# Editing a minibinder against a Cu(I)-responsive transcriptional regulator

The target was a Cu(I)-responsive transcriptional regulator: MNIGDAAERSGVSAKMIRYYEEIGLIKTSRRANGYRDYDGNDVSVLQFIRRTRDLGFSLDEVSNLLALWRDRKRPSREVKKLASQHIEDLERRMREMRAVVRTLKTLADHCRGDERSECPILDDFASAPAKKAARKHAHA

The starting binder was: MSRRKKNYELLREFLNDQEFYRLFQRFNDLYDRLMDEGYDDDPELFMEAFELFEELLDFILRRLDDEEAEEIFKDFFPEEYEFFRRYLRR

A model of the two together, with the target as the first chain:
């Protein structure tokens, strides 16, 4: 099939297919007339690349995953290692984002959201890293 | 290293950024639709594609000067760059 058909079936643009060929991430055969010829395996490889890129793997990591996928004797532990490292990185970034969300929710909960100029949100952004302890007022 | 090879290596660095990769994919998809449908028939599609083109250009310009960014776009987006450049503000 031609590059247009391969692009349509894989969901990878023709421009990206040419880029991947240029950097050696994929290799395709040529017809006697010089045109690129793609087969069902080429489409499968392109779909693999798209899927791994969409999951956040770098081009180097995708190259490593492709090599492991093509190696019929590859130990599954090597694939699991790469995936586990990526999962750990994603989970760390999620925890960092959750901490930011919790901080903003706390600040928003203490903000009245009215016409007054008092703003705990802006006060926190302007303050030094040290946090003030809440004062207790008790009358028994 | 040839200029073309240098520009492929620079593009590789941008493509490893997931935000740039997703913008790049969306732009290619919308631009291909725009060329198939014609921009006179779908001004909203034109504006979406143009906004993505501007975002890609801004992303590159944070790291490269105007001449370097133009060289990358001329190497990888020659038709798209010529199509949109007349609508860019200075």

All structures and effects on binding described here were computed predictions, with nothing measured.

Mutant 1. L11V/R22N changed binder L11, which lay against target Y19, and R22, which had no lasting contact. Predicted affinity decreased, so the starting binder remained the parent. No reliable complex emerged. Shorter, β-branched valine may have covered the Y19 ring less well, though neither edit was tried alone.

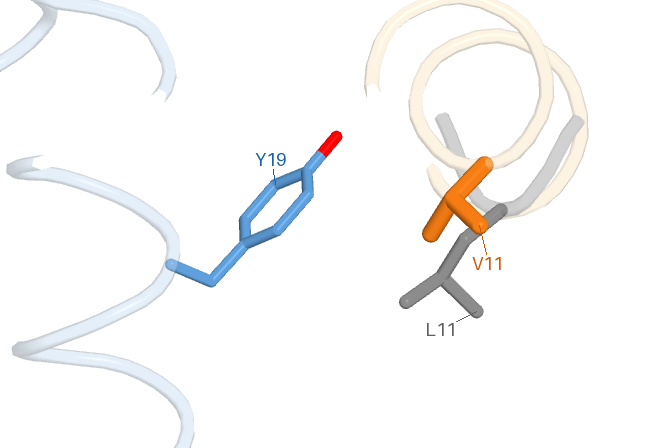
L11V is shown beside target Y19, with the old side chain gray, the new one orange and the target blue. Dashes in these pictures mark polar contacts in a single prediction; a bond that most other predictions lack is treated as absent in the text.

Mutant 2. N28G removed a helix 2 side chain that only grazed target S13, K15 and M16. The mutant was predicted to bind more weakly, and its placement was uncertain. Such faint contacts did not explain the loss.

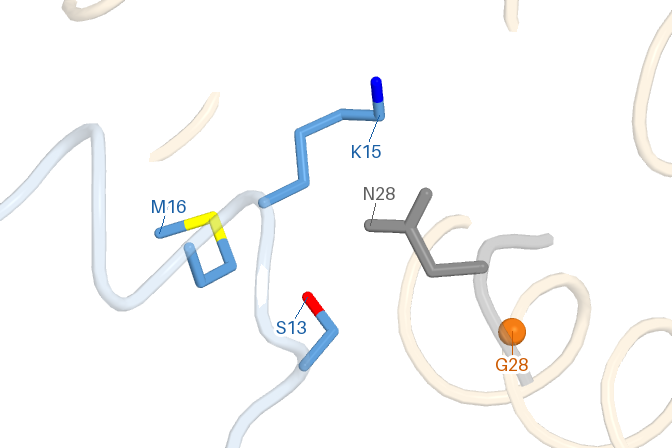
N28G is overlaid on the parent's pose near target S13, K15 and M16.

Mutant 3. L15A trimmed a helix 1 leucine that nestled against target M16 and Y19 and made a backbone hydrogen bond to target R53. Predicted affinity decreased sharply, leaving no dependable pose. Alanine retains the backbone groups, so lost hydrophobic packing was the likely cause.

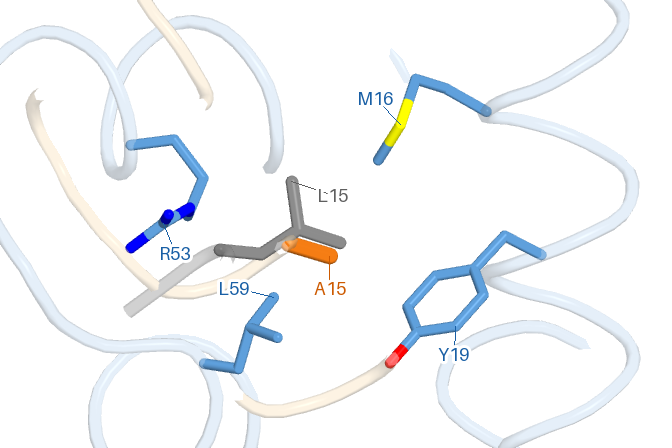
L15A is overlaid on the parent's pose among target M16, Y19, R53 and L59.

Mutant 4. L11Q/R12Q/Y21E/E80D reached across the interface. Binder L11 and R12 met target Y19, with R12 also touching L59 and pairing with D60; binder Y21 contacted target R53 and D54, and E80 formed a salt bridge with target K15. Binding was predicted to be much weaker, and no clear arrangement was found. Lost packing and charge pairing could both have contributed.

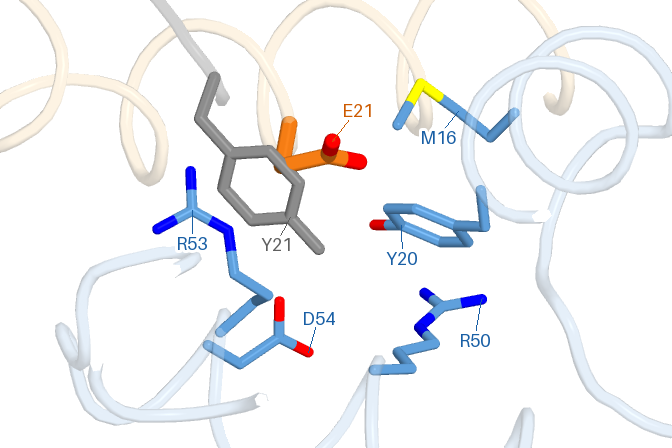
Y21E is overlaid on the parent's pose near target M16, R53 and D54.

Mutant 5. R12Y/R22F/F50Y/F76Y replaced the arginine contacting target Y19, L59 and D60, two residues without steady contacts, and F76, whose backbone bonded to target K15. Predicted affinity increased, and this became the parent. Binder Y12 kept the backbone bond to Y19, lay against target I23, L59 and D60, and hydrogen-bonded to D60. Binder F22 reached target D54, Y76 added packing with target Y19 and a hydrogen bond to E22, and Y50 stayed clear. Rings offering broad surfaces, some with polar tips, probably suited this partly hydrophobic, partly acidic site, though no single edit could be credited.

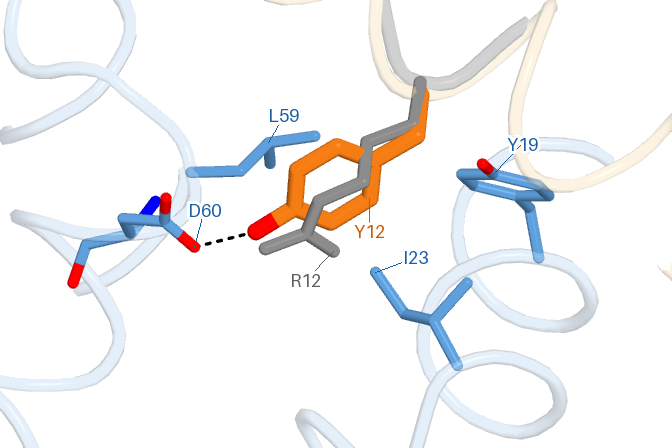
R12Y is shown with target Y19, I23, L59 and D60.

Mutant 6. In R4K/Y8I/D40P/E80D, binder R4 had brushed target E22, Y8 had rested on target Y19 and I23, D40 had no steady partner, and E80 had paired with target K15. A large decrease in predicted affinity followed. With no trustworthy pose, the cause was unclear; a shorter acid at 80 or a proline-constrained loop were possibilities.

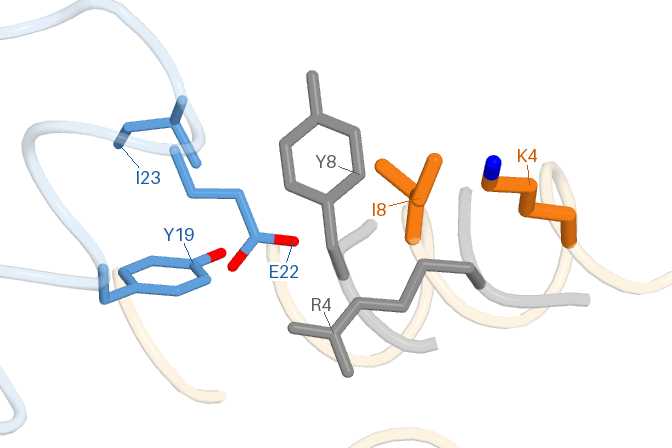
Y8I and R4K are overlaid on the parent's pose beside target Y19, E22 and I23.

Mutant 7. F77Q made a loop residue polar where it had lightly touched target K15. This mutant was predicted to bind far more weakly and could not be placed reliably. The slight contact did not account for that; the ring may instead have supported the binder's own fold.

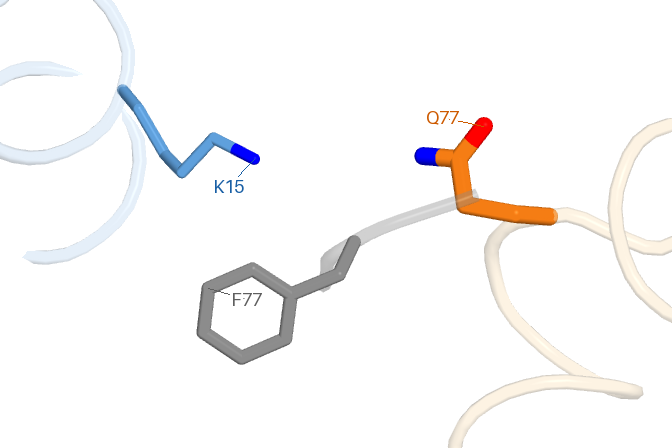
F77Q is overlaid on the parent's pose next to target K15.

Mutant 8. F22Y/F24Y added hydroxyls to two helix 2 rings, the first lying against target D54 and the second against K15 and M16. Predicted affinity decreased. Binder Y22 traded packing for a hydrogen bond to the D54 backbone, Y24 kept only M16, and binder Y21 and N28 also lost packing. The new bond apparently did not repay the lost surface contact.

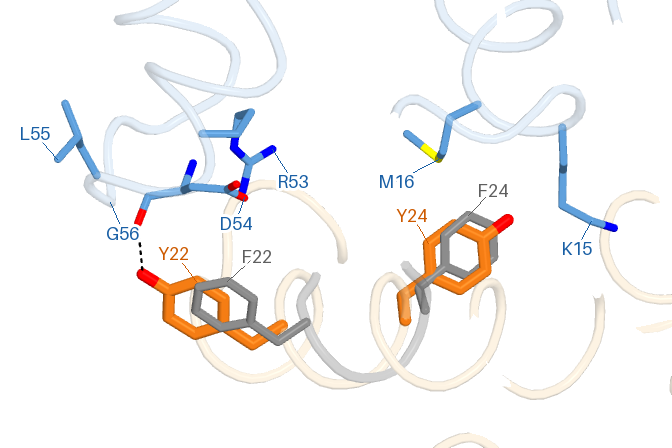
F24Y and F22Y are shown with target K15, M16 and D54.

Mutant 9. L11W/N16V/Y76Q/E80D altered two partners of target Y19 (L11 and Y76), an asparagine bonded to the target L59 backbone, and the acid paired with target K15. Much weaker binding was predicted, without a credible complex. Crowding by tryptophan or lost hydrogen bonds might have been responsible.

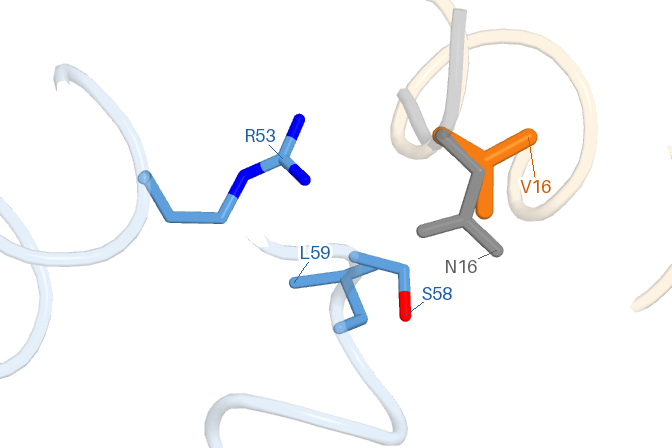
N16V is overlaid on the parent's pose near target R53, S58 and L59.

Mutant 10. L11F/Q18Y/D32E/Y76N again changed those two partners of target Y19, along with Q18, which bonded to the target R53 backbone and touched G56, and D32, which skimmed target S13. Predicted affinity decreased steeply, and the pose was doubtful. Losing the ring at 76 or the amide at 18 plausibly contributed.

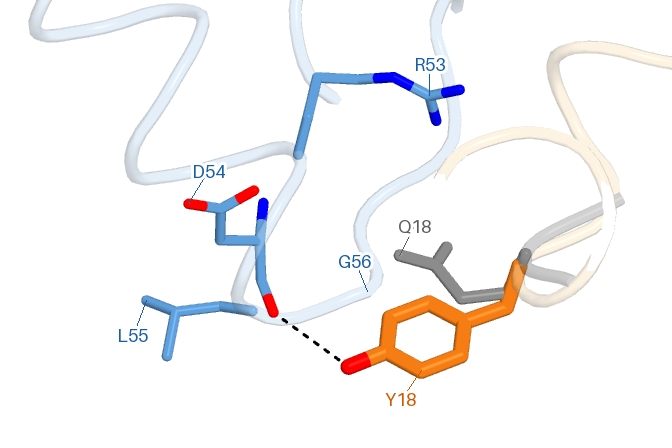
Q18Y is shown beside target R53, D54, L55 and G56.

Mutant 11. Q18L/F22Y/F77I/E80I edited residues that met target R53 and G56 (Q18), D54 (F22) and K15 (E80 and, faintly, F77). The mutant was predicted to bind much more weakly. No convincing pose was available, but leucine and isoleucine could not have supplied the side-chain hydrogen bond and salt bridge, which likely mattered.

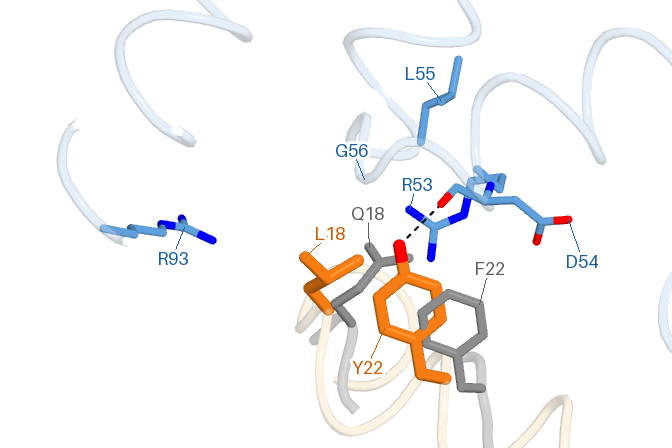
Q18L and F22Y are shown near target R53, D54 and G56.

Mutant 12. N16I replaced the helix 1 amide that touched target L59 and hydrogen-bonded to its backbone. This edit alone greatly decreased predicted affinity and left the binding mode unresolved. The target backbone probably needed a polar partner here, which neither isoleucine nor the earlier valine offered.

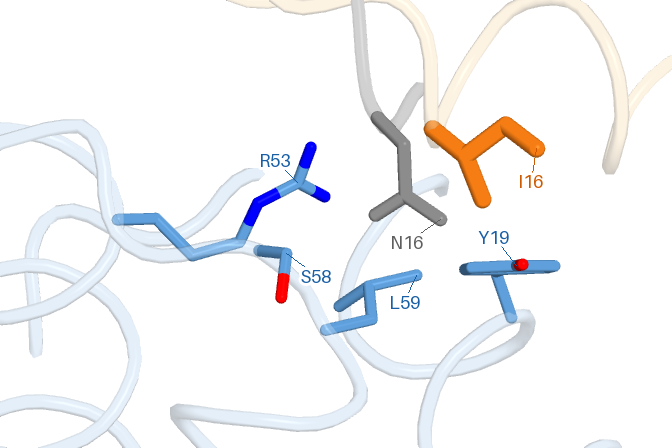
N16I is shown with target Y19, R53, S58 and L59.

Mutant 13. R33K/D65T/K74E/E80D involved only one residue with a steady contact, E80, the partner of target K15. Predicted binding was far weaker, with no reliable placement. Suspicion fell on aspartate, which keeps the charge but is one methylene shorter, although the other edits could have affected the fold or surface charge.

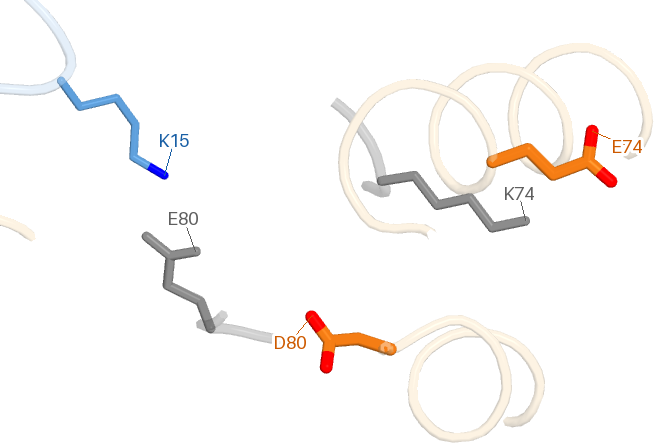
E80D and K74E are overlaid on the parent's pose with target K15.

Mutant 14. Y12S/Q18M removed the ring spanning target I23, L59 and D60 and the amide bonded to the target R53 backbone. Predicted affinity decreased. Binder S12 only hydrogen-bonded to target Y19, and M18 only touched target G56. New contacts elsewhere, including binder Q25 with target R50, seemingly could not compensate.

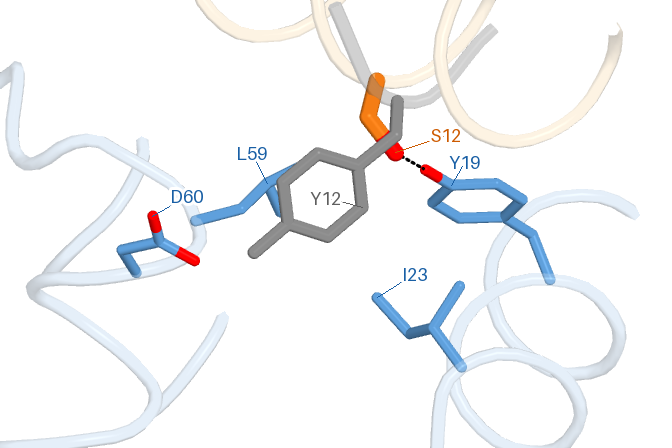
Y12S is shown among target Y19, I23, L59 and D60.

Mutant 15. Y8I, now on its own, replaced the helix 1 ring resting on target Y19 and I23. The mutant was predicted to bind more tightly and became the parent. Binder I8 kept the backbone bond to Y19 and fitted against target Y19 and E22, while binder L15 gained contact with target L59. A compact hydrophobic group may have seated the helix better. The loss in mutant 6 therefore probably arose from its other edits.

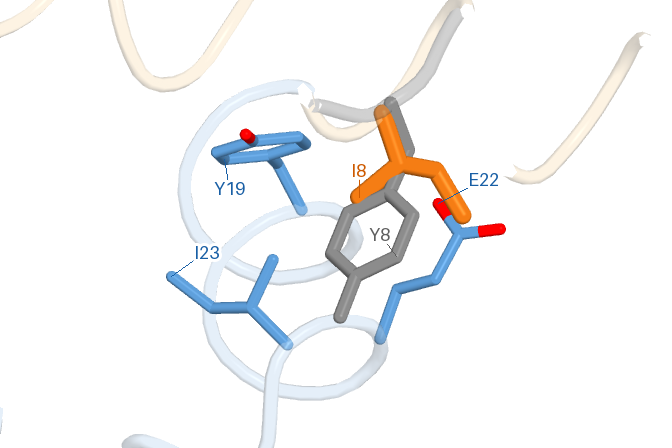
Y8I is shown beside target Y19, E22 and I23.

Mutant 16. L11M/Q25E changed the leucine on target Y19 and a glutamine that scarcely reached target R50 and D54. Predicted affinity increased, and both edits were carried forward. Binder M11 stayed on Y19, while E25 hydrogen-bonded to target S13 and lay against M16. Binder N28 also settled against S13, though L15 lost its L59 contact. The added anchor at S13 may have helped, as may methionine's flexibility; their effects were not separated.

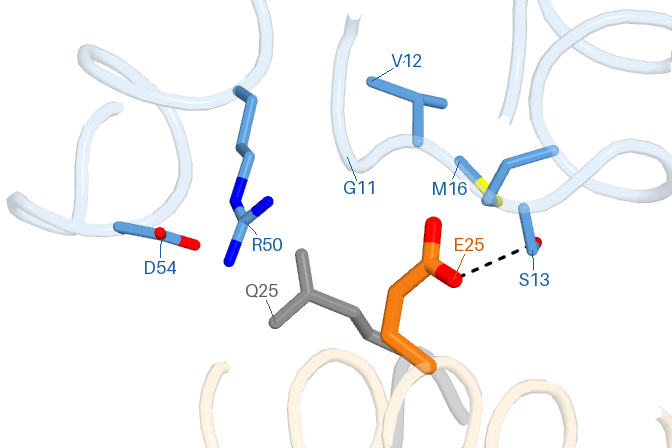
Q25E is shown with target S13, M16, R50 and D54.

Mutant 17. F22K/E25F/Y76W/E80D changed the partners of target D54 (F22), S13 and M16 (E25), Y19 (Y76) and K15 (Y76 and E80). Predicted affinity decreased greatly. Binder K22 lost its hold, F25 only grazed the target, and W76 kept Y19 but lost the backbone bond to K15. D80 still formed the salt bridge, so aspartate could reach, and the losses elsewhere were the likelier explanation here.

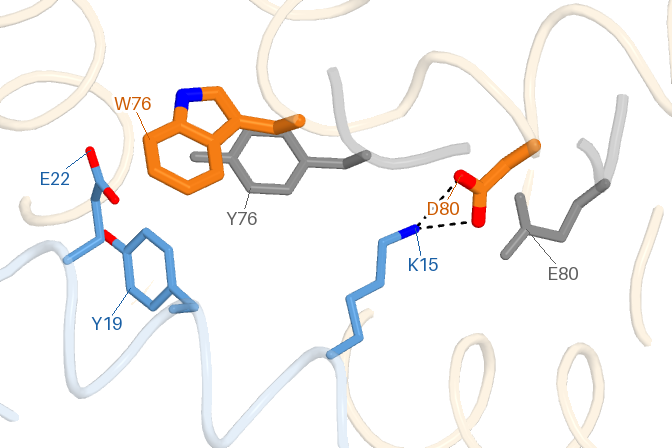
Y76W and E80D are shown near target K15, Y19 and E22.

Mutant 18. N28G/E51R edited the asparagine now resting on target S13 and a helix 3 residue with no steady contact. Predicted affinity was essentially unchanged, and the parent was kept. Binder G28 hardly met S13, but binder D32 and Y76 gained hydrogen bonds to the target's A14 backbone and E22, respectively. These may have offset the loss; set beside mutant 2, the result suggested that glycine's cost depended on the surrounding sequence.

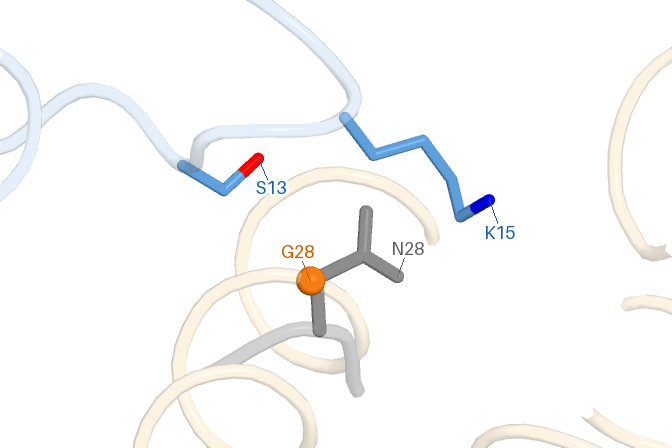
N28G is shown beside target S13 and K15.

Mutant 19. R4I/L15Q/F22W/Y76L replaced the arginine paired with target E22, the leucine on target M16 and Y19, and the rings on target D54 and Y19. Weaker binding was predicted. Binder I4 lost the salt bridge, W22 kept D54, and Q15 touched target M16 and L59. Both Q15 and L76 retained their backbone bonds but left Y19, and uncovering that ring probably contributed.

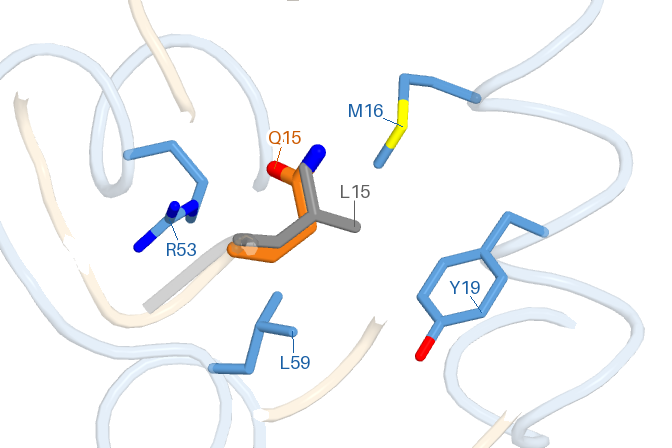
L15Q is shown among target M16, Y19, R53 and L59.

The best design overall was mutant 16, carrying Y8I/L11M/R12Y/R22F/Q25E/F50Y/F76Y. It had a confidently modelled interface and was predicted to bind far more tightly than the start.

Its sequence was: MSRRKKNIELMYEFLNDQEFYFLFERFNDLYDRLMDEGYDDDPELFMEAYELFEELLDFILRRLDDEEAEEIFKDYFPEEYEFFRRYLRR

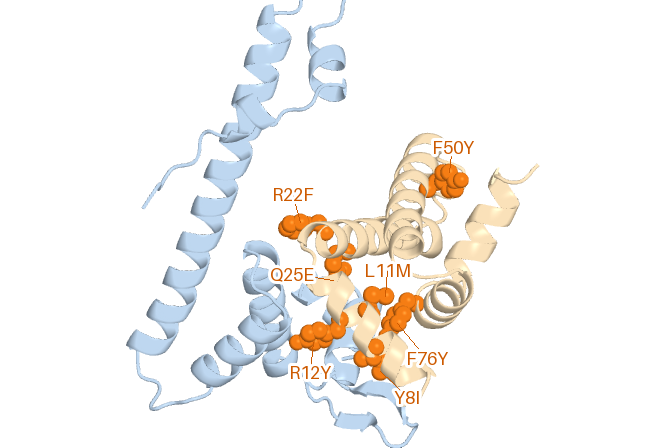
The final complex is shown with the target pale blue, the binder pale orange and side chains that differ from the start as orange spheres.

Overall, the predictions favored hydrophobic cover for target Y19 and M16, supplied by binder I8, M11, L15, F24 and Y76, with single-edit evidence at 8 and 15. They also favored aromatic residues around that patch: binder Y12 against target I23, L59 and D60, and binder Y21 and F22 against target D54. The preferred polar links joined binder N16 and Q18 to the target backbone, binder E25 to target S13, and binder R4 and E80 to target E22 and K15, respectively.

The clearest things to avoid were shrinking binder L15 to alanine, making N16 hydrophobic and making F77 polar, despite its slight contact. Every mutant that replaced binder Q18, Y76 or E80 also lost predicted affinity, but always alongside other edits, so the case for keeping those residues was less direct.